The target was a transcriptional regulator from Acinetobacter, or possibly one domain of it. Its site was mostly helical, with adjoining loops, and mixed hydrophobic patches with arginines and lysines.

Target sequence: MQNLKEINRAELAKRRKDIFESLKPEDQIKLRKFQATIRVQFCNQQAAAEAFDCSQGSISRYLSGEVPVPYNVARRLEELTNGAIKVDQILRD

Starting nanobody (VHH) sequence: QVQLQESGGGLVQPGSSLRLSCAASGFTFSDYDMHWVRQAPGKGPEWVSIIFADDGITNYATSVKGRFSISRDNPSKTLYLQMNSLRPEDSAVYYCAREPKYWDVSSDNFDDFGYRGQGTQVTVSS

Residues are numbered sequentially along each chain, not by an antibody scheme. At the start, the binder's CDR2 lay against target K33, A36, I85 and Q89, while CDR3 reached across target F20, R39, L63 and the stretch from F42 to Q45. Every structure and outcome here was computed, with nothing measured in a lab.

## Mutant 1: F52E

With F52E in CDR2, affinity for the target was predicted to decrease. The phenylalanine had rested against target K33, A36 and I85. The mutant could not be placed reliably, so its contacts are unknown, but a carboxylate probably suited this largely nonpolar patch poorly, despite the nearby lysine.

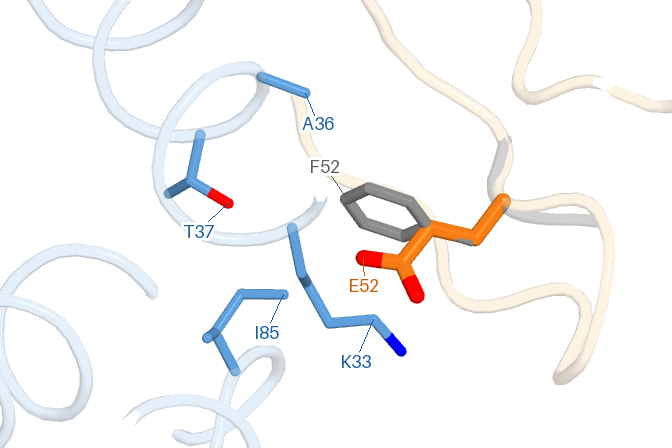
F52E laid onto the earlier pose, with the old side chain in gray, the new one in orange, and target K33, A36, T37 and I85 in blue. These views use one predicted model apiece and draw its polar contacts as dashes; only those that persist from model to model count as bonds in the text.

## Mutant 2: I57T

All told, the I57T mutant was modelled to bind far more strongly. In CDR2, isoleucine had only grazed target A84, I85 and Q89, whereas threonine hydrogen-bonded to Q89. Giving that amide a polar partner plausibly helped, although contacts also shifted elsewhere: binder N59 settled against target A84, and binder V105 lost its backbone hydrogen bond to target Q45. This mutant became the running best.

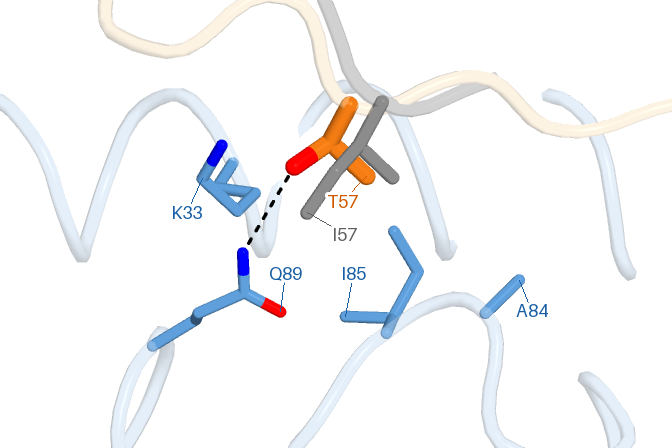
I57T with target K33, A84, I85 and Q89.

## Mutant 3: S30E

For S30E in CDR1, predicted binding was lower than for the running best. Neither serine nor glutamate made a lasting contact with the target, so the contacts did not explain the loss.

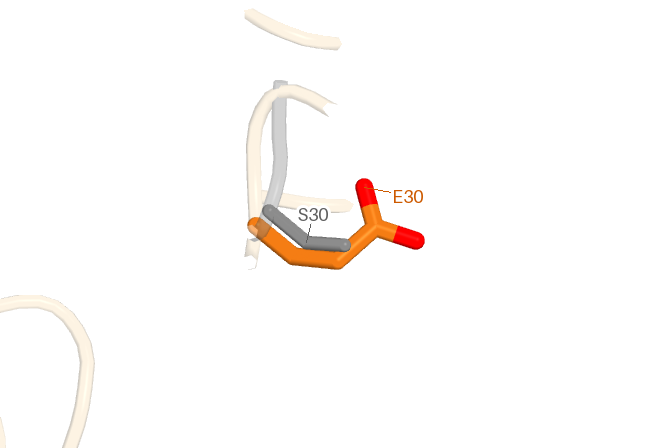
S30E, with no target residue near enough to draw.

## Mutant 4: T57A

The T57A mutant's modelled engagement with the target faded sharply. Alanine gave up the hydrogen bond to target Q89 and merely brushed A84, while binder N59 and F113 lost their packing on target A84 and V40, respectively. This supported the idea that threonine had contributed more than a reduction in size.

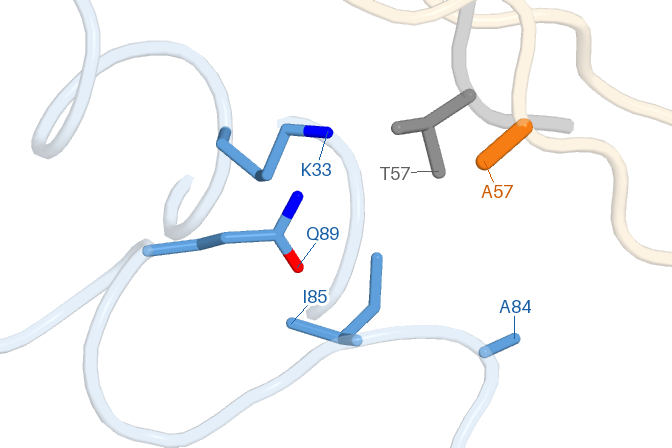
T57A with target K33, A84, I85 and Q89.

## Mutant 5: W103F

Predicted affinity was compromised by W103F in CDR3. Tryptophan had lain against target R16, Q35, R39 and L63, and phenylalanine kept all but R16. Binder V105 picked up packing on that arginine, yet this apparently did not make up for the broader indole ring.

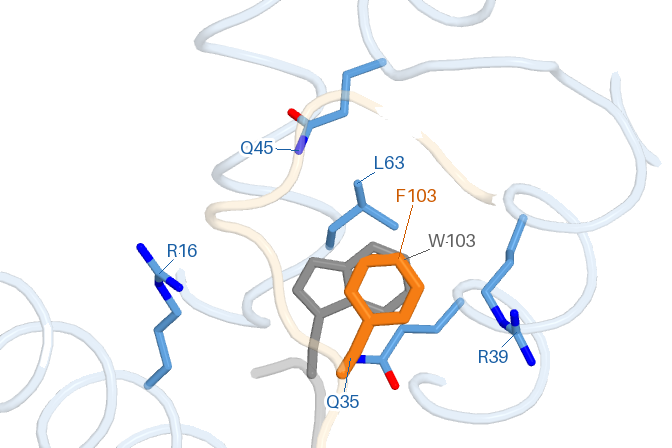
W103F among target R16, Q35, R39, Q45 and L63.

## Mutant 6: W103Y

In the case of W103Y, affinity was also expected to decrease. Tyrosine kept target Q35 and R39 but reached neither R16 nor L63, and its hydroxyl found no hydrogen bond to the target. Both smaller aromatics thus suggested that this surface rewarded the full span of tryptophan.

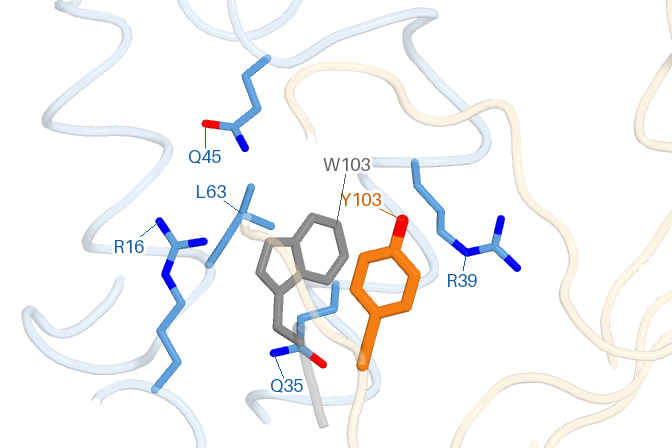
W103Y among target R16, Q35, R39, Q45 and L63.

## Mutant 7: T57S

Overall, the T57S mutant was predicted to bind far more weakly. Although serine retained a hydroxyl, it lost the hydrogen bond to target Q89 and only skimmed K33. Read alongside isoleucine and alanine, this suggested that the position needed both a hydroxyl and the branching methyl that can help orient it.

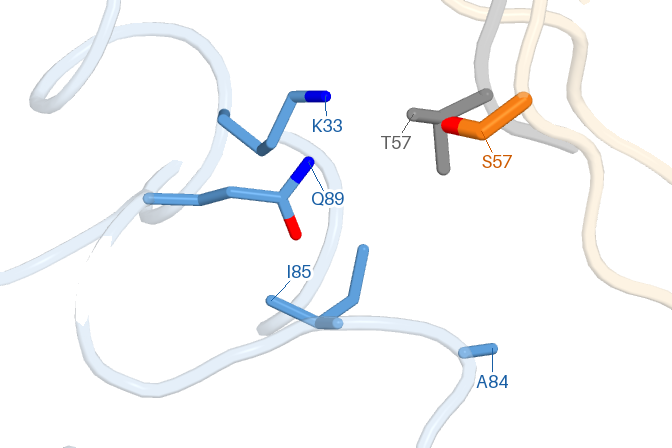
T57S with target K33, A84, I85 and Q89.

## Mutant 8: V105D

For V105D in CDR3, computed binding was lower. Valine had made only glancing contact with target R9 and R16, and aspartate formed a salt bridge with R16. However, binder W103 lost its packing on that arginine, and binder T57 lost its hydrogen bond to target Q89. The new charge pair seemingly did not repay those losses.

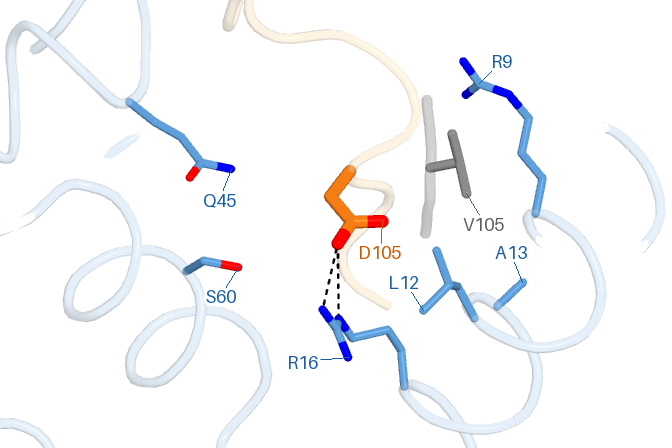
V105D near target R9, L12, A13, R16, Q45 and S60.

## Mutant 9: D108Y

With D108Y in CDR3, engagement with the target was predicted to fade. In the running best, aspartate had a salt bridge to target R16 and a hydrogen bond to Q45. Tyrosine instead leaned on target R39, C43 and N44, and contacts rearranged as far away as CDR2. The added packing was probably a poor trade for the polar interactions.

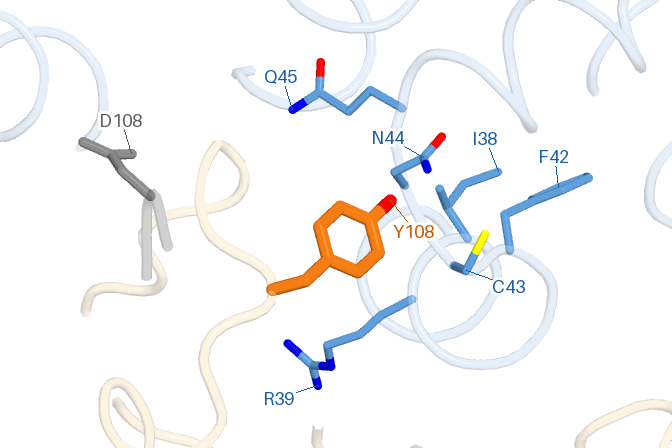
D108Y, with the old binder laid onto the new pose, beside target I38, R39, F42, C43, N44 and Q45.

## Mutant 10: E99D

Modelled affinity was severely compromised by E99D in CDR3. Glutamate had packed against target A36 and paired with R39. Aspartate formed salt bridges with target R32 and R39 but left A36, while binder W103 came away from target L63. The shorter side chain may have reached its partners only by pulling the loop out of its better fit.

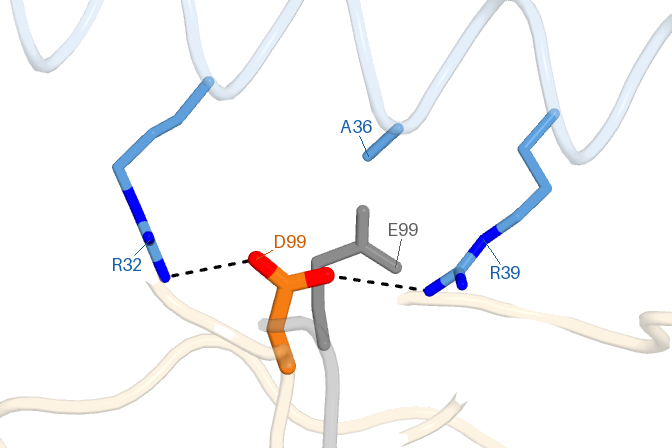
E99D with target R32, A36 and R39.

## Mutant 11: V105P

With V105P, affinity was predicted to increase greatly. Where valine had hardly met the target, proline nestled against target L63 and S64 and made a backbone hydrogen bond to Q45. Binder Y102 and D108 gained hydrogen bonds to the target backbone at K17 and Q45, respectively, though some contacts lapsed, including that of binder W103 with target R16. Proline's ring may have held CDR3 in a shape suited to the site. This mutant, carrying I57T and V105P, became the running best.

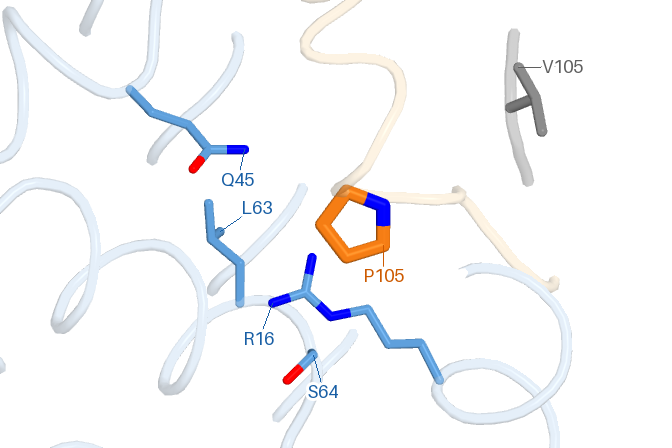
V105P, with the old binder laid onto the new pose, beside target R16, Q45, L63 and S64.

## Mutant 12: P105L

All told, the P105L mutant was computed to bind far more weakly than the new running best. Leucine kept target L63 and S64 and added R16, but lost the backbone hydrogen bond to Q45. Hydrophobic contact alone did not appear to reproduce what proline supplied.

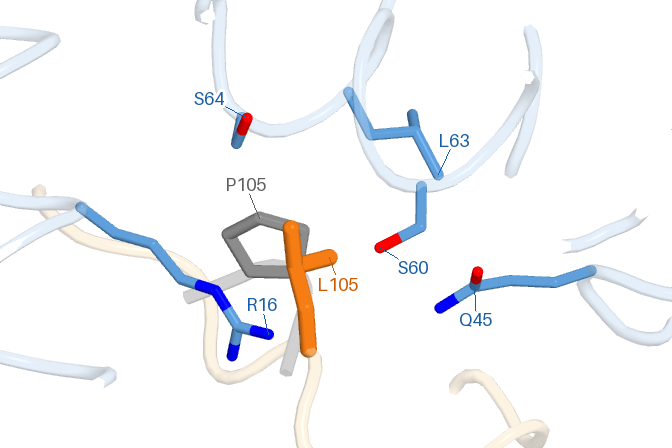
P105L with target R16, Q45, S60, L63 and S64.

## Mutant 13: F52W

For F52W, predicted binding was much lower. No trustworthy bound arrangement emerged, leaving the cause uncertain. Tryptophan may have been too bulky for the space phenylalanine filled against target K33, A36 and I85. Together with F52E, this suggested that both size and nonpolar character mattered here.

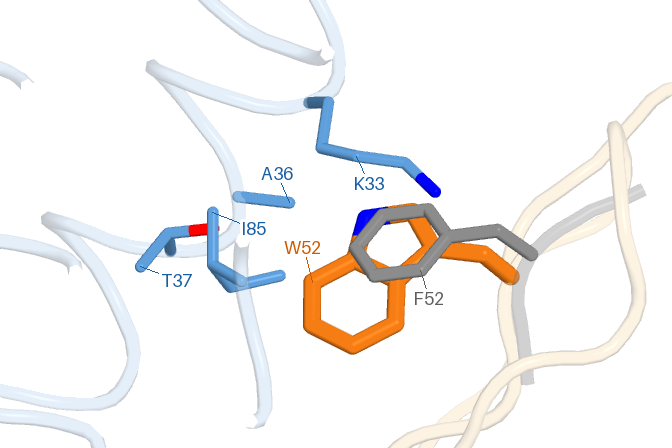
F52W with target K33, A36, T37 and I85.

## Mutant 14: K101Y

The K101Y mutant's predicted engagement weakened. This CDR3 lysine had sat near the like charge of target R32. Tyrosine removed that pairing, lay against target F20, and hydrogen-bonded to Q28 and, through its backbone, to R32. Meanwhile, binder D54, N59 and W103 lost their packing on target I29, A84 and L63, respectively, which may have outweighed the local gains.

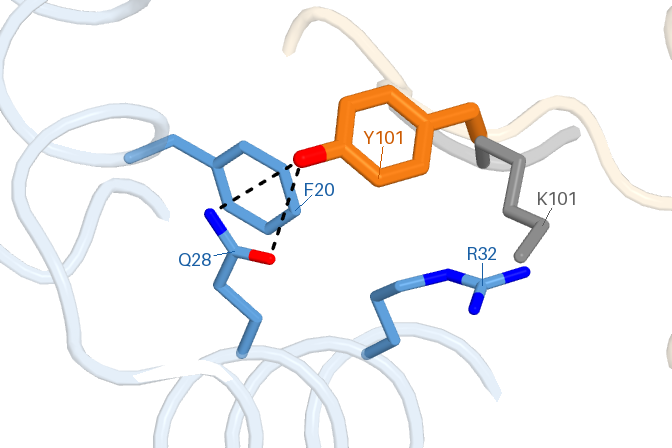
K101Y with target F20, Q28 and R32.

## Mutant 15: N59M

Computed affinity was essentially unaltered by N59M in CDR2. Asparagine had rested on target A84, while the longer methionine reached T37, Q41 and I85 instead. The exchange seemed roughly even, and the edit was not carried forward.

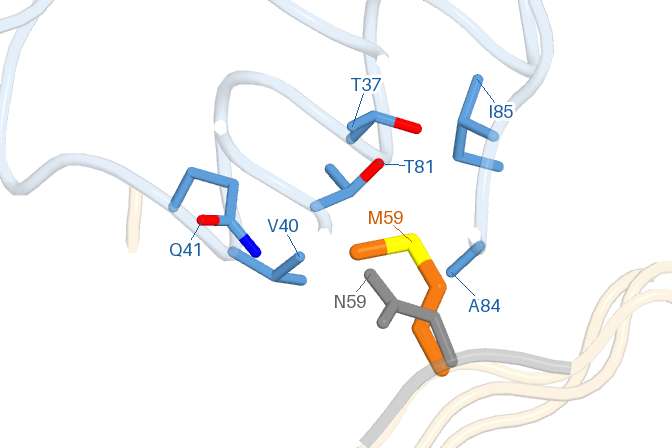
N59M among target T37, V40, Q41, T81, A84 and I85.

## Mutant 16: F110Y

In the case of F110Y in CDR3, affinity was expected to fall steeply. Phenylalanine had been seated among target I38, R39 and F42 through Q45. Tyrosine lost F42, and binder D108 lost its hydrogen bond to the backbone of target Q45. The added hydroxyl gained no hydrogen bond to the target and probably disturbed a snug fit.

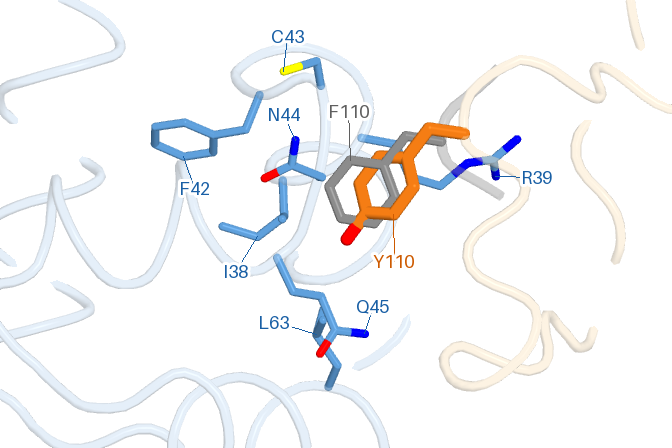
F110Y among target I38, R39, F42, C43, N44, Q45 and L63.

## Mutant 17: P105F

On balance, the P105F mutant was modelled to bind far more weakly. Phenylalanine kept target L63 and the backbone hydrogen bond to Q45, but exchanged S64 for Q35, and binder T57 lost its bond to target Q89. The Q45 bond was evidently not sufficient, which pointed to proline's compact shape and backbone restraint as its likely advantage.

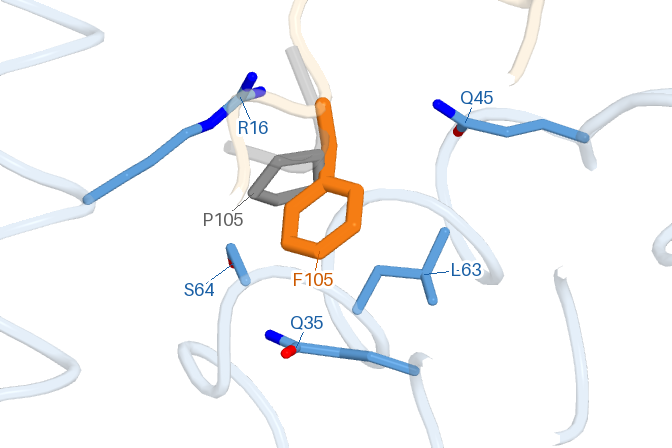
P105F with target R16, Q35, Q45, L63 and S64.

## The resulting design

The best design overall carried I57T and V105P. It was predicted to bind far more strongly than the starting nanobody, with a confidently modelled interface.

Final sequence: QVQLQESGGGLVQPGSSLRLSCAASGFTFSDYDMHWVRQAPGKGPEWVSIIFADDGTTNYATSVKGRFSISRDNPSKTLYLQMNSLRPEDSAVYYCAREPKYWDPSSDNFDDFGYRGQGTQVTVSS

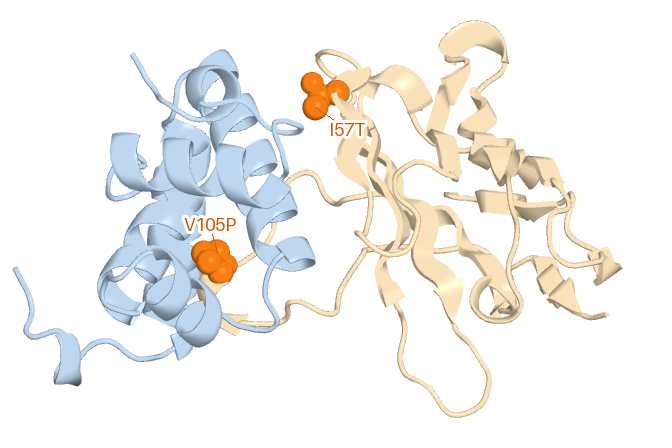
The whole final complex, with the target in pale blue, the binder in pale orange, and the side chains changed by I57T and V105P as orange spheres.

In CDR2, the predictions favored phenylalanine at 52 against target K33, A36 and I85, and threonine at 57 for a hydrogen bond to target Q89. Binder D54 and D55 paired with target K33, though neither was varied, and position 59 accepted asparagine or methionine.

In CDR3, they favored the reach of glutamate at 99 toward target R39, a broad tryptophan at 103 over target Q35, R39 and L63, and a compact, rigid proline at 105 beside target L63 and S64. Near target N44 and Q45, aspartate at 108 and phenylalanine at 110 were each preferred to tyrosine.

The predictions argued most strongly against shrinking binder T57 or E99, enlarging F52 or P105, and adding a hydroxyl to F110, even where the substitution looked conservative. They also disfavored tyrosine at 101 and new acidic side chains at 30, 52 or 105, despite the site's positive charges. An extra salt bridge or aromatic contact was best avoided when it came at the expense of the fit across CDR2 and CDR3.